The site on this bacterial metal-dependent phosphohydrolase posed a mixed chemical problem. An acidic loop with exposed backbone lay alongside nonpolar and aromatic side chains, so a binder had to cover the hydrophobic surface without stranding the polar groups.

Target sequence: MTTTNPVDRIAALFAGPGAEDYLGEAVTQAEHMLQAGALAELAGAPDTLVAAALLHDVGHFHGAVTGRDLMAGTDNRHSHSGSSWLGRWFGPAVTEPVRLHVAAKRYLCAVEPDYYAKLSPASVYTLEVQGGPMTPDEVREFEAEPHYLDAVALRRWDDEAKDPEMDTPGFEHFRPLLDRLVKTA

Starting minibinder, 89 residues: MSLKEIYDRIKAISEKLAVIILMLQREQDLVYAEYEEFLEKNPDGGEESEERIESFKSENSILSAIIAFLKPINRILMAILRILRKLLR

Structure prediction before any mutation:
């Protein structure tokens, strides 16, 4: 049975939509994600967390087929959220750190005294849109998540993955890792 | 004015422009969320539904045009910052 390889679909995102600038930073979206994956590897993270770091922003492309672009055409079909897309092929050890990493920024603002002060103006804006620093109740709920430590680690690599001088590996470096992790139907 | 001062001023302008672009993209996300909710509540379509859908497309087109205008300006500023950073080493 011939089907589109999920890893090939992911690769296409890095080549096409991933060529766009990562706003407020001197790297492309693809470079940002590749740097996060490379940083996870350098830290000795397990393959699932490396994949989570590599793919953490894939929701911004929600496919190469963004809902905004579909709305501009004649097609009325419902777009899936970016958070469900990875779950089609990856298990919780990949998808849960990705789901939680946005909240991890809010978490770190609440529990680390100096973290907020290091955020760029763009990051401060997105933090406030997301609800600001976590309340104590939200911290407790976040820490109850089984993968919250992986999400915090991912968030730190996400924060670091904006170095235009880094010798960033290409997508094909990560393909064997993704091939091992993908669950096909 | 020193190269450092020029760098700092252009960096500040680029950061403000990036926030403006993010605000516009957030507005597009809200328009899209409203559009999806509308489609979910009106699956059969019809003449009134088509008028509302066209309104969503118009709102999206306006936001897209503004973003498309602003992004190249920020890209130029970022390119200038890369050059200045090399000169300041």
């Amino acid at each position: 049975m011939t089907t589109t390889n999920p890893v090939d679909r992911i690769a296409a995102l890095f080549a096409g939509p991933g060529a766009e600038d990562y706003l407020g930073e001197a790297v492309t979206q693809a470079e940002h994600m590749l740097q996060a994956g490379a940083l996870a590897e350098l830290a000795g993270a397990p393959d699932t967390l490396v994949a989570a770091a590599l793919l953490h922003d894939v929701g911004h492309f929600h496919g190469a087929v963004t809902g905004r672009d579909l709305m501009a055409g004649t097609d009325n079909r419902h777009s899936h959220s970016g958070s469900s897309w990875l779950g089609r092929w990856f298990g919780p050890a990949v998808t849960e750190p990705v789901r939680l990493h946005v909240a991890a920024k809010r978490y770190l603002c609440a529990v680390e005294p100096d973290y907020y002060a290091k955020l760029s103006p763009a990051s401060v804006y997105t933090l406030e849109v997301q609800g600001g620093p976590m309340t104590p109740d939200e911290v407790r709920e976040f820490e109850a998540e089984p993968h919250y430590l992986d999400a915090v680690a991912l968030r730190r690599w996400d924060d670091e993955a904006k170095d235009p001088e880094m010798d960033t590996p290409g997508f094909e470096h990560f393909r064997p890792l993704l091939d091992r992790l993908v669950k096909t139907a | 004015m020193s190269l450092k001062e020029i760098y700092d001023r252009i960096k500040a302008i680029s950061e403000k422009l990036a926030v403006i672009i993010l605000m516009l993209q957030r507005e597009q996300d809200l328009v899209y969320a409203e559009y999806e909710e509308f489609l979910e509540k009106n699956p059969d379509g019809g003449e009134e539904s088509e008028e509302r859908i066209e309104s969503f497309k118009s709102e999206n087109s306006i936001l897209s045009a503004i973003i498309a205008f602003l992004k190249p300006i920020n890209r130029i500023l970022m390119a200038i910052l890369r050059i200045l950073r090399k000169l300041l080493r």

The binder's first helix lay against target Leu23, Pro121 and Tyr125, while its second met the acidic loop around target Asp21. Each mutant was compared with the template, the best design up to that point. All structures and binding outcomes were computer predictions, not measurements.

In K57F+R89I, binder Lys57 had only grazed target Met71, while the terminal Arg89 had formed a salt bridge with target Glu165. The modelled interface deteriorated, and no reliable pose emerged. The lost charge pair may have mattered, but the two mutations could not be separated.

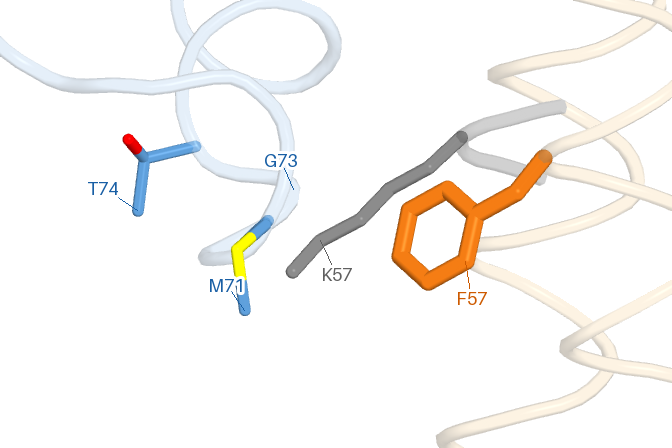
K57F near target Met71, Gly73 and Thr74, with the old side chain gray, the new one orange and target residues blue. In every panel, a dashed line is a polar contact in that particular model; only those that persist from model to model count as bonds in the text.

A12K+A68L+R89K changed the same arginine and two alanines that made no consistent contact. The combination was predicted to be harmless but was not adopted. Binder Lys89 scarcely reached target Glu165 and the other two stayed clear, suggesting that the terminal salt bridge was dispensable.

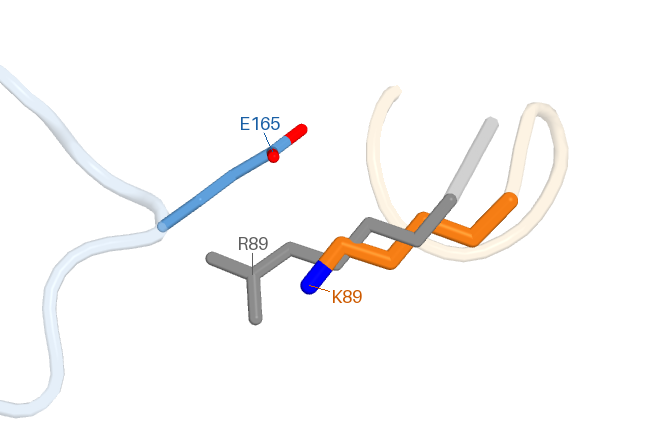
R89K and target Glu165, with the old binder overlaid on the new pose.

M23E replaced a first-helix methionine resting against target Tyr125. The calculation disfavored it and found no dependable binding mode. A carboxylate is costly to desolvate and probably suited the aromatic ring poorly.

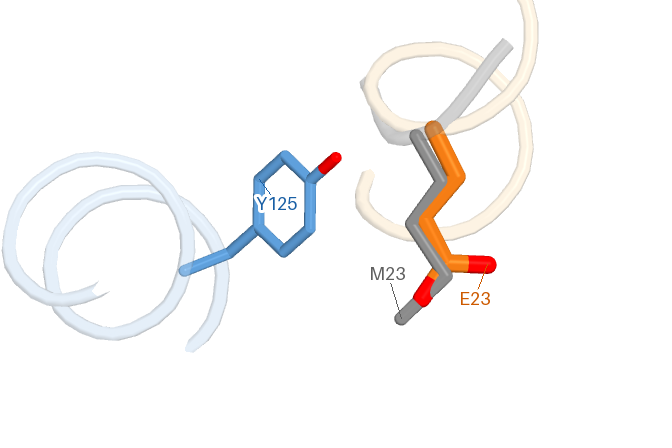
M23E beside target Tyr125.

S14M+A33G altered two first-helix residues with no lasting hold on the target. The modelled interface improved, and this mutant became the template. Binder Met14 now covered target Gly24 and Glu25, while Gly33 touched nothing. Binder Asn74 also gained a hydrogen bond to target Asp21, and binder Met78 reached Asp21 and Val27. The longer side chain at 14 was the likelier contributor, though it was not tested alone.

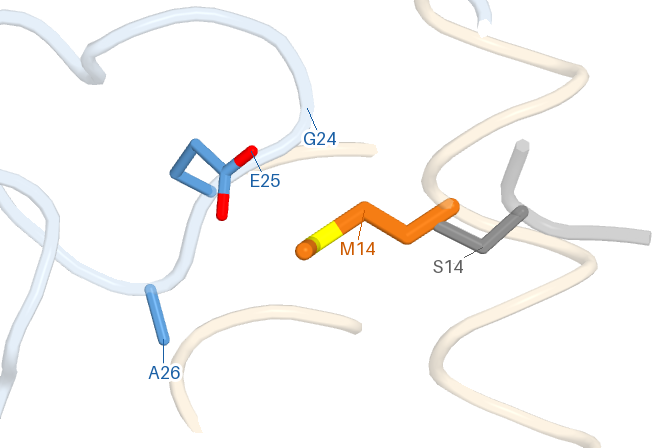
S14M with target Gly24, Glu25 and Ala26.

R26H exchanged an arginine lying against target Val129. It was expected to help and was carried forward. The histidine kept that contact, and binder Leu22 gained one with target Thr126. A compact, largely neutral ring may have let the helix settle better against this uncharged patch.

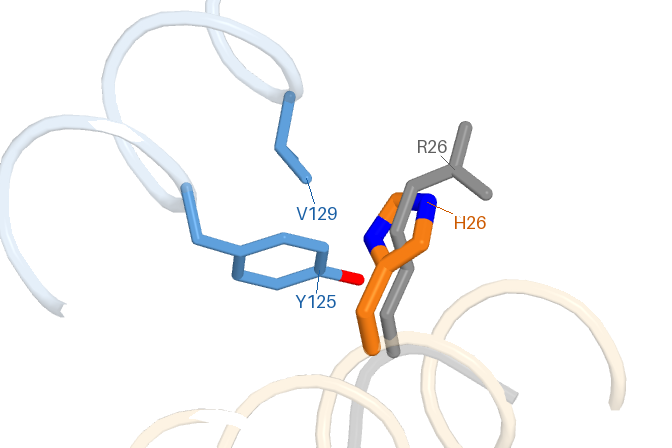
R26H near target Tyr125 and Val129.

In I21R+S61I+R82Q, binder Ile21 had touched target Leu23 and binder Ser61 had been free. Binder Arg82 had lain against target Ala26, hydrogen-bonded to its backbone and paired with target Glu31. The mutant was inferior by the score. The new Arg21 formed a salt bridge with target Asp21, but Ile61 and Gln82 made no regular contact. Binder Asn74 and Arg75 lost hydrogen bonds to Asp21, and Met14 left target Glu25. One new ion pair apparently could not replace that network.

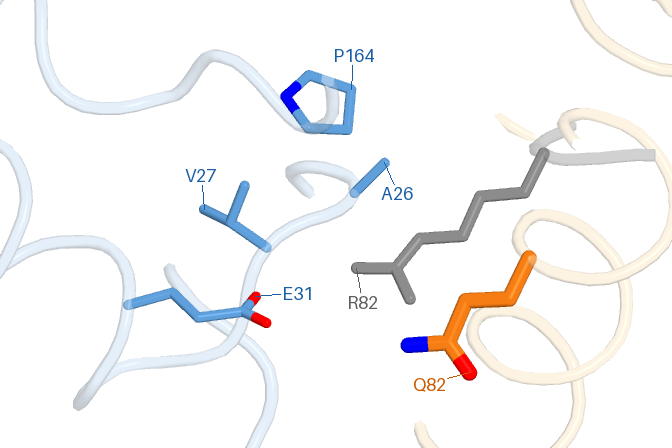
R82Q with target Ala26, Val27, Glu31 and Pro164.

E15Y+R82E changed that arginine together with binder Glu15, which rested on target Pro121. The calculation strongly disfavored the pair, leaving the pose uncertain. Reversing the charge opposite target Glu31 would plausibly cause repulsion, although the tyrosine could also have contributed.

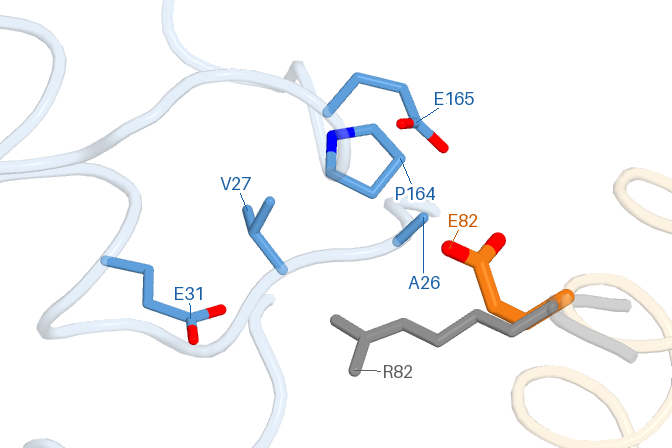
R82E with target Ala26, Val27, Glu31, Pro164 and Glu165.

E51A+S64T+M78L involved three second-helix residues: Glu51 was away from the target, Ser64 brushed target Gly67, and Met78 covered target Asp21, Ala26 and Val27. Together they were predicted to be harmful. Leucine kept the methionine's partners, and neither Ala51 nor Thr64 engaged the target. Binder Arg75 lost its salt bridge to Asp21, a possible cause that could not be traced to one mutation.

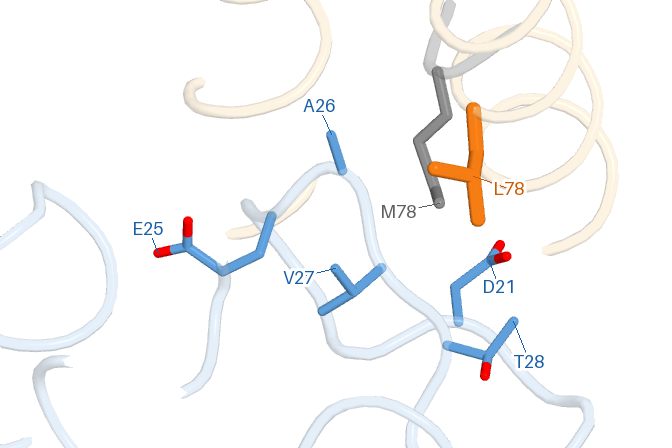
M78L against target Asp21 and Glu25 through Thr28.

H26F+Y32F replaced the histidine on target Val129 and a tyrosine that lay against target Leu70 and Arg77. This was expected to hurt. Binder Phe26 still met Val129, but Phe32 lost its footing and the pose shifted. Either ring may have needed its polar atoms.

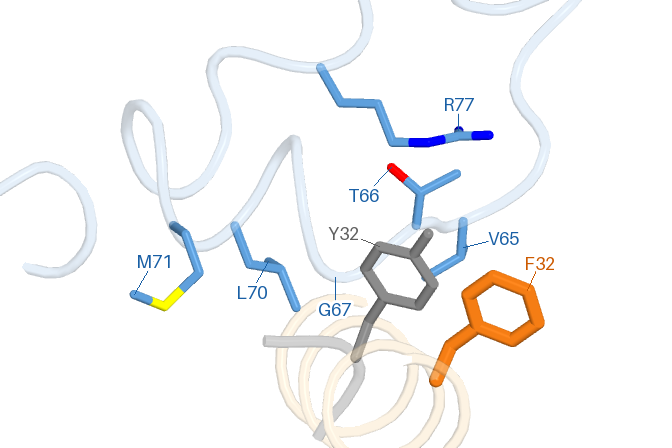
Y32F near target Gly67, Leu70, Met71 and Arg77.

E15K+L22G+S64F changed the glutamate on target Pro121, the serine near target Gly67, and a leucine nestled among target Leu23, Ala122, Tyr125 and Thr126. The modelled interface deteriorated sharply, and the binder could not be placed with confidence. Glycine would both empty that nonpolar pocket and weaken the helix, but the other mutations may have shared the blame.

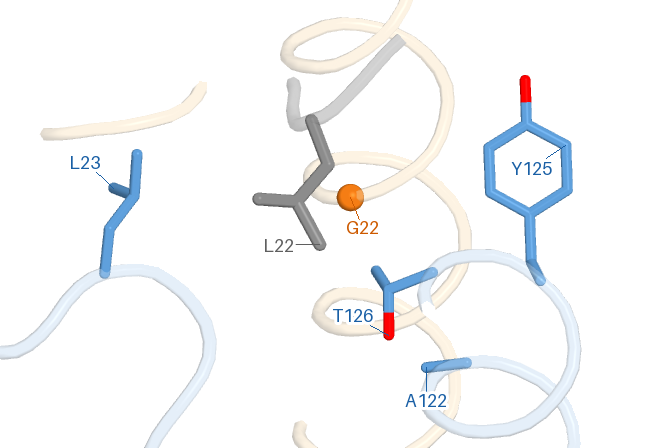
L22G among target Leu23, Ala122, Tyr125 and Thr126.

In Y32H+A68D+N74H, binder Tyr32 had touched target Leu70 and Arg77, binder Ala68 nothing, and binder Asn74 had hydrogen-bonded to target Asp21. The calculation favored this mutant, which became the template. Binder His32 lay against target Met71 and Gly73 and bonded to the Met71 backbone, while Asp68 remained free. Binder His74 kept the Asp21 bond, added one to the backbone of target Gly24, and pressed against target Asp21 and Leu23. Imidazole offers both a flat surface and hydrogen bonding, which probably suited these loops, though neither histidine was tested separately.

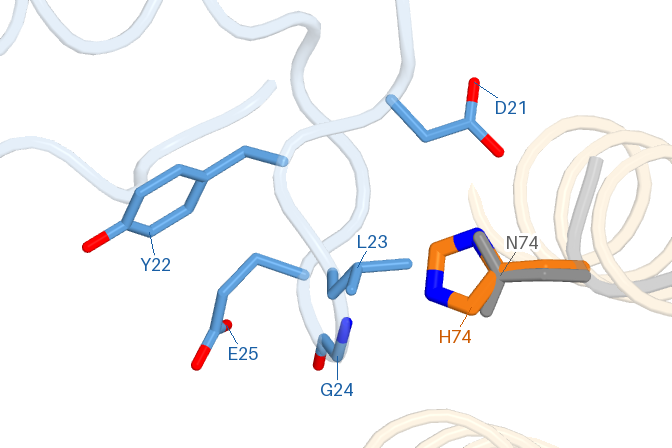
N74H along target Asp21 through Glu25.

E15L altered only the glutamate on target Pro121. The mutant was far inferior by the score. Leucine touched Pro121 and target Gly24, and binder Met78 reached target Glu25. However, binder Lys11 lost a salt bridge to Glu25, binder Met14 lost contact with it, and binder Arg75 lost a bond to the backbone of target Ala19. The added nonpolar contact seemed to cost the neighbors their polar ones.

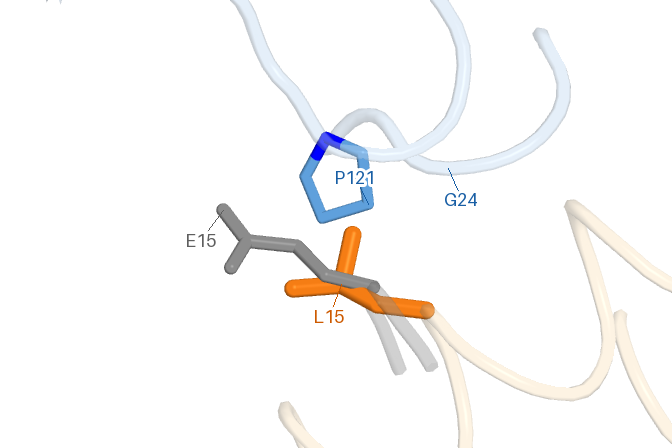
E15L beside target Gly24 and Pro121.

M78F replaced the methionine over target Asp21, Ala26 and Val27. It was predicted to be helpful and was retained. The ring kept all three partners and added target Thr28, probably covering the loop more fully. Binder Leu81 reached target Ala26, and binder Lys11 closed against target Glu25, although binder Glu15 also came near that like charge.

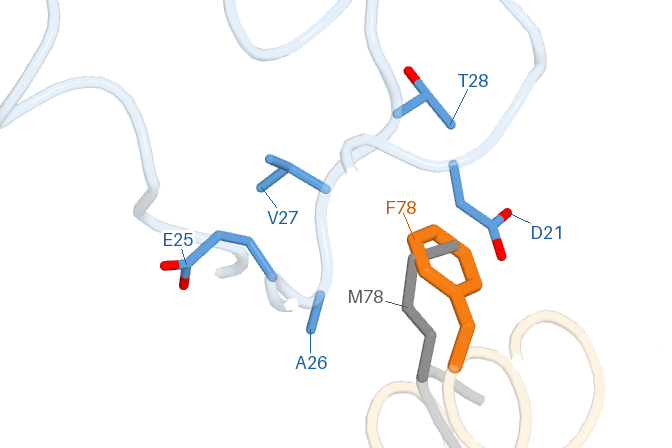
M78F against target Asp21 and Glu25 through Thr28.

M14R substituted the methionine lying across target Gly24 and Glu25. It was expected to hurt considerably. The arginine paired with target Asp21 and bonded to the Glu25 backbone, but binder Lys11 lost both its packing and its salt bridge with Glu25. A second cation one helical turn away may have displaced the lysine.

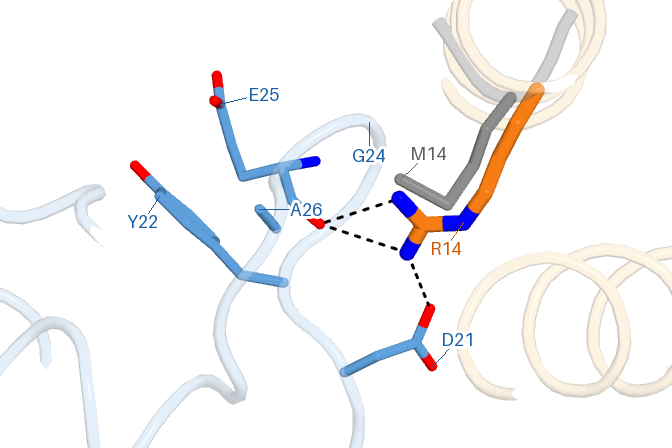
M14R with target Asp21, Gly24 and Glu25.

E15F removed the glutamate that touched target Pro121 and now sat close to target Glu25. The predicted harm was large. Phenylalanine met Pro121 and target Gly24, but binder Lys11 let go of Glu25, and binder Tyr35 left target Met71. Relieving the apparent repulsion evidently did not make up for these losses.

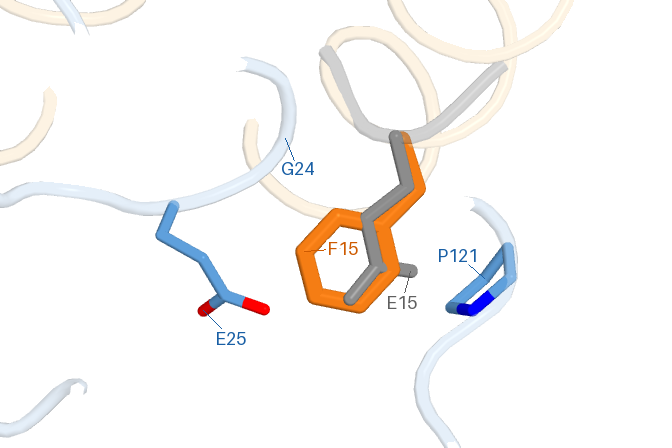
E15F near target Gly24, Glu25 and Pro121.

In I21M+L22I, binder Ile21 had contacted target Leu23, and binder Leu22 had contacted target Leu23, Ala122 and Tyr125. The modelled interface was essentially unchanged, and the template stood. Methionine preserved its contact, while isoleucine gave up only Leu23. The patch appeared to tolerate nonpolar side chains of similar size.

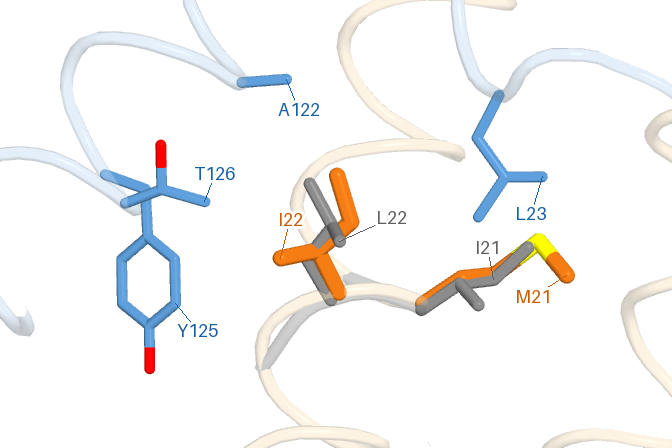
I21M+L22I with target Leu23, Ala122, Tyr125 and Thr126.

E15I put a branched side chain in place of the glutamate beside target Pro121 and Glu25. The calculation disfavored it. Isoleucine touched Pro121 and target Gly24, while binder Lys11 lost its packing against Glu25. All three single replacements at 15 had disturbed that lysine, so the glutamate, one turn along the helix, may have held it in position.

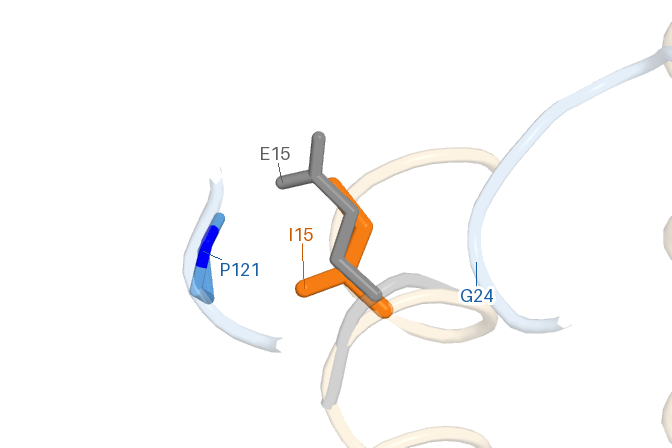
E15I beside target Gly24 and Pro121.

The best design carried S14M+R26H+Y32H+A33G+A68D+N74H+M78F. It was far superior to the start by the score, and its interface was predicted with confidence.

Final sequence: MSLKEIYDRIKAIMEKLAVIILMLQHEQDLVHGEYEEFLEKNPDGGEESEERIESFKSENSILSAIIDFLKPIHRILFAILRILRKLLR

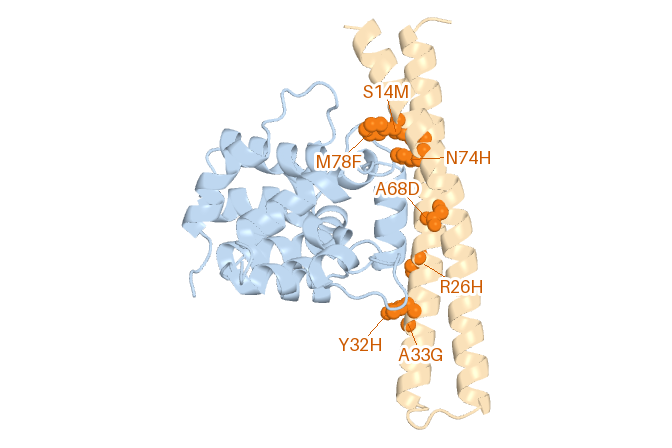
The final complex, with the target pale blue, the binder pale orange and side chains differing from the start as orange spheres.

The predictions favored a binder that gripped the acidic loop with both helices. From the second, His74 and Arg75 bonded to target Asp21 and nearby backbone, Phe78 supplied a broad nonpolar face, and Arg82 and Arg85 paired with target Glu31 and Glu165. From the first, Met14 covered the loop and Lys11 paired with target Glu25, with Glu15 kept beside them. The patch formed by target Leu23, Pro121, Ala122 and Tyr125 suited nonpolar side chains at binder positions 19, 21, 22 and 23. Histidine was preferred to arginine at 26, against target Val129, and accompanied an improvement at 32, near target Leu70.

The calculations argued against hydrophobic residues at binder position 15, arginine at 14 and glutamate at 23. Less directly, since the mutations came in groups, they discouraged glycine at 22 and loss of the arginine at 82. New contacts were generally favored only when the existing polar network on the loop survived.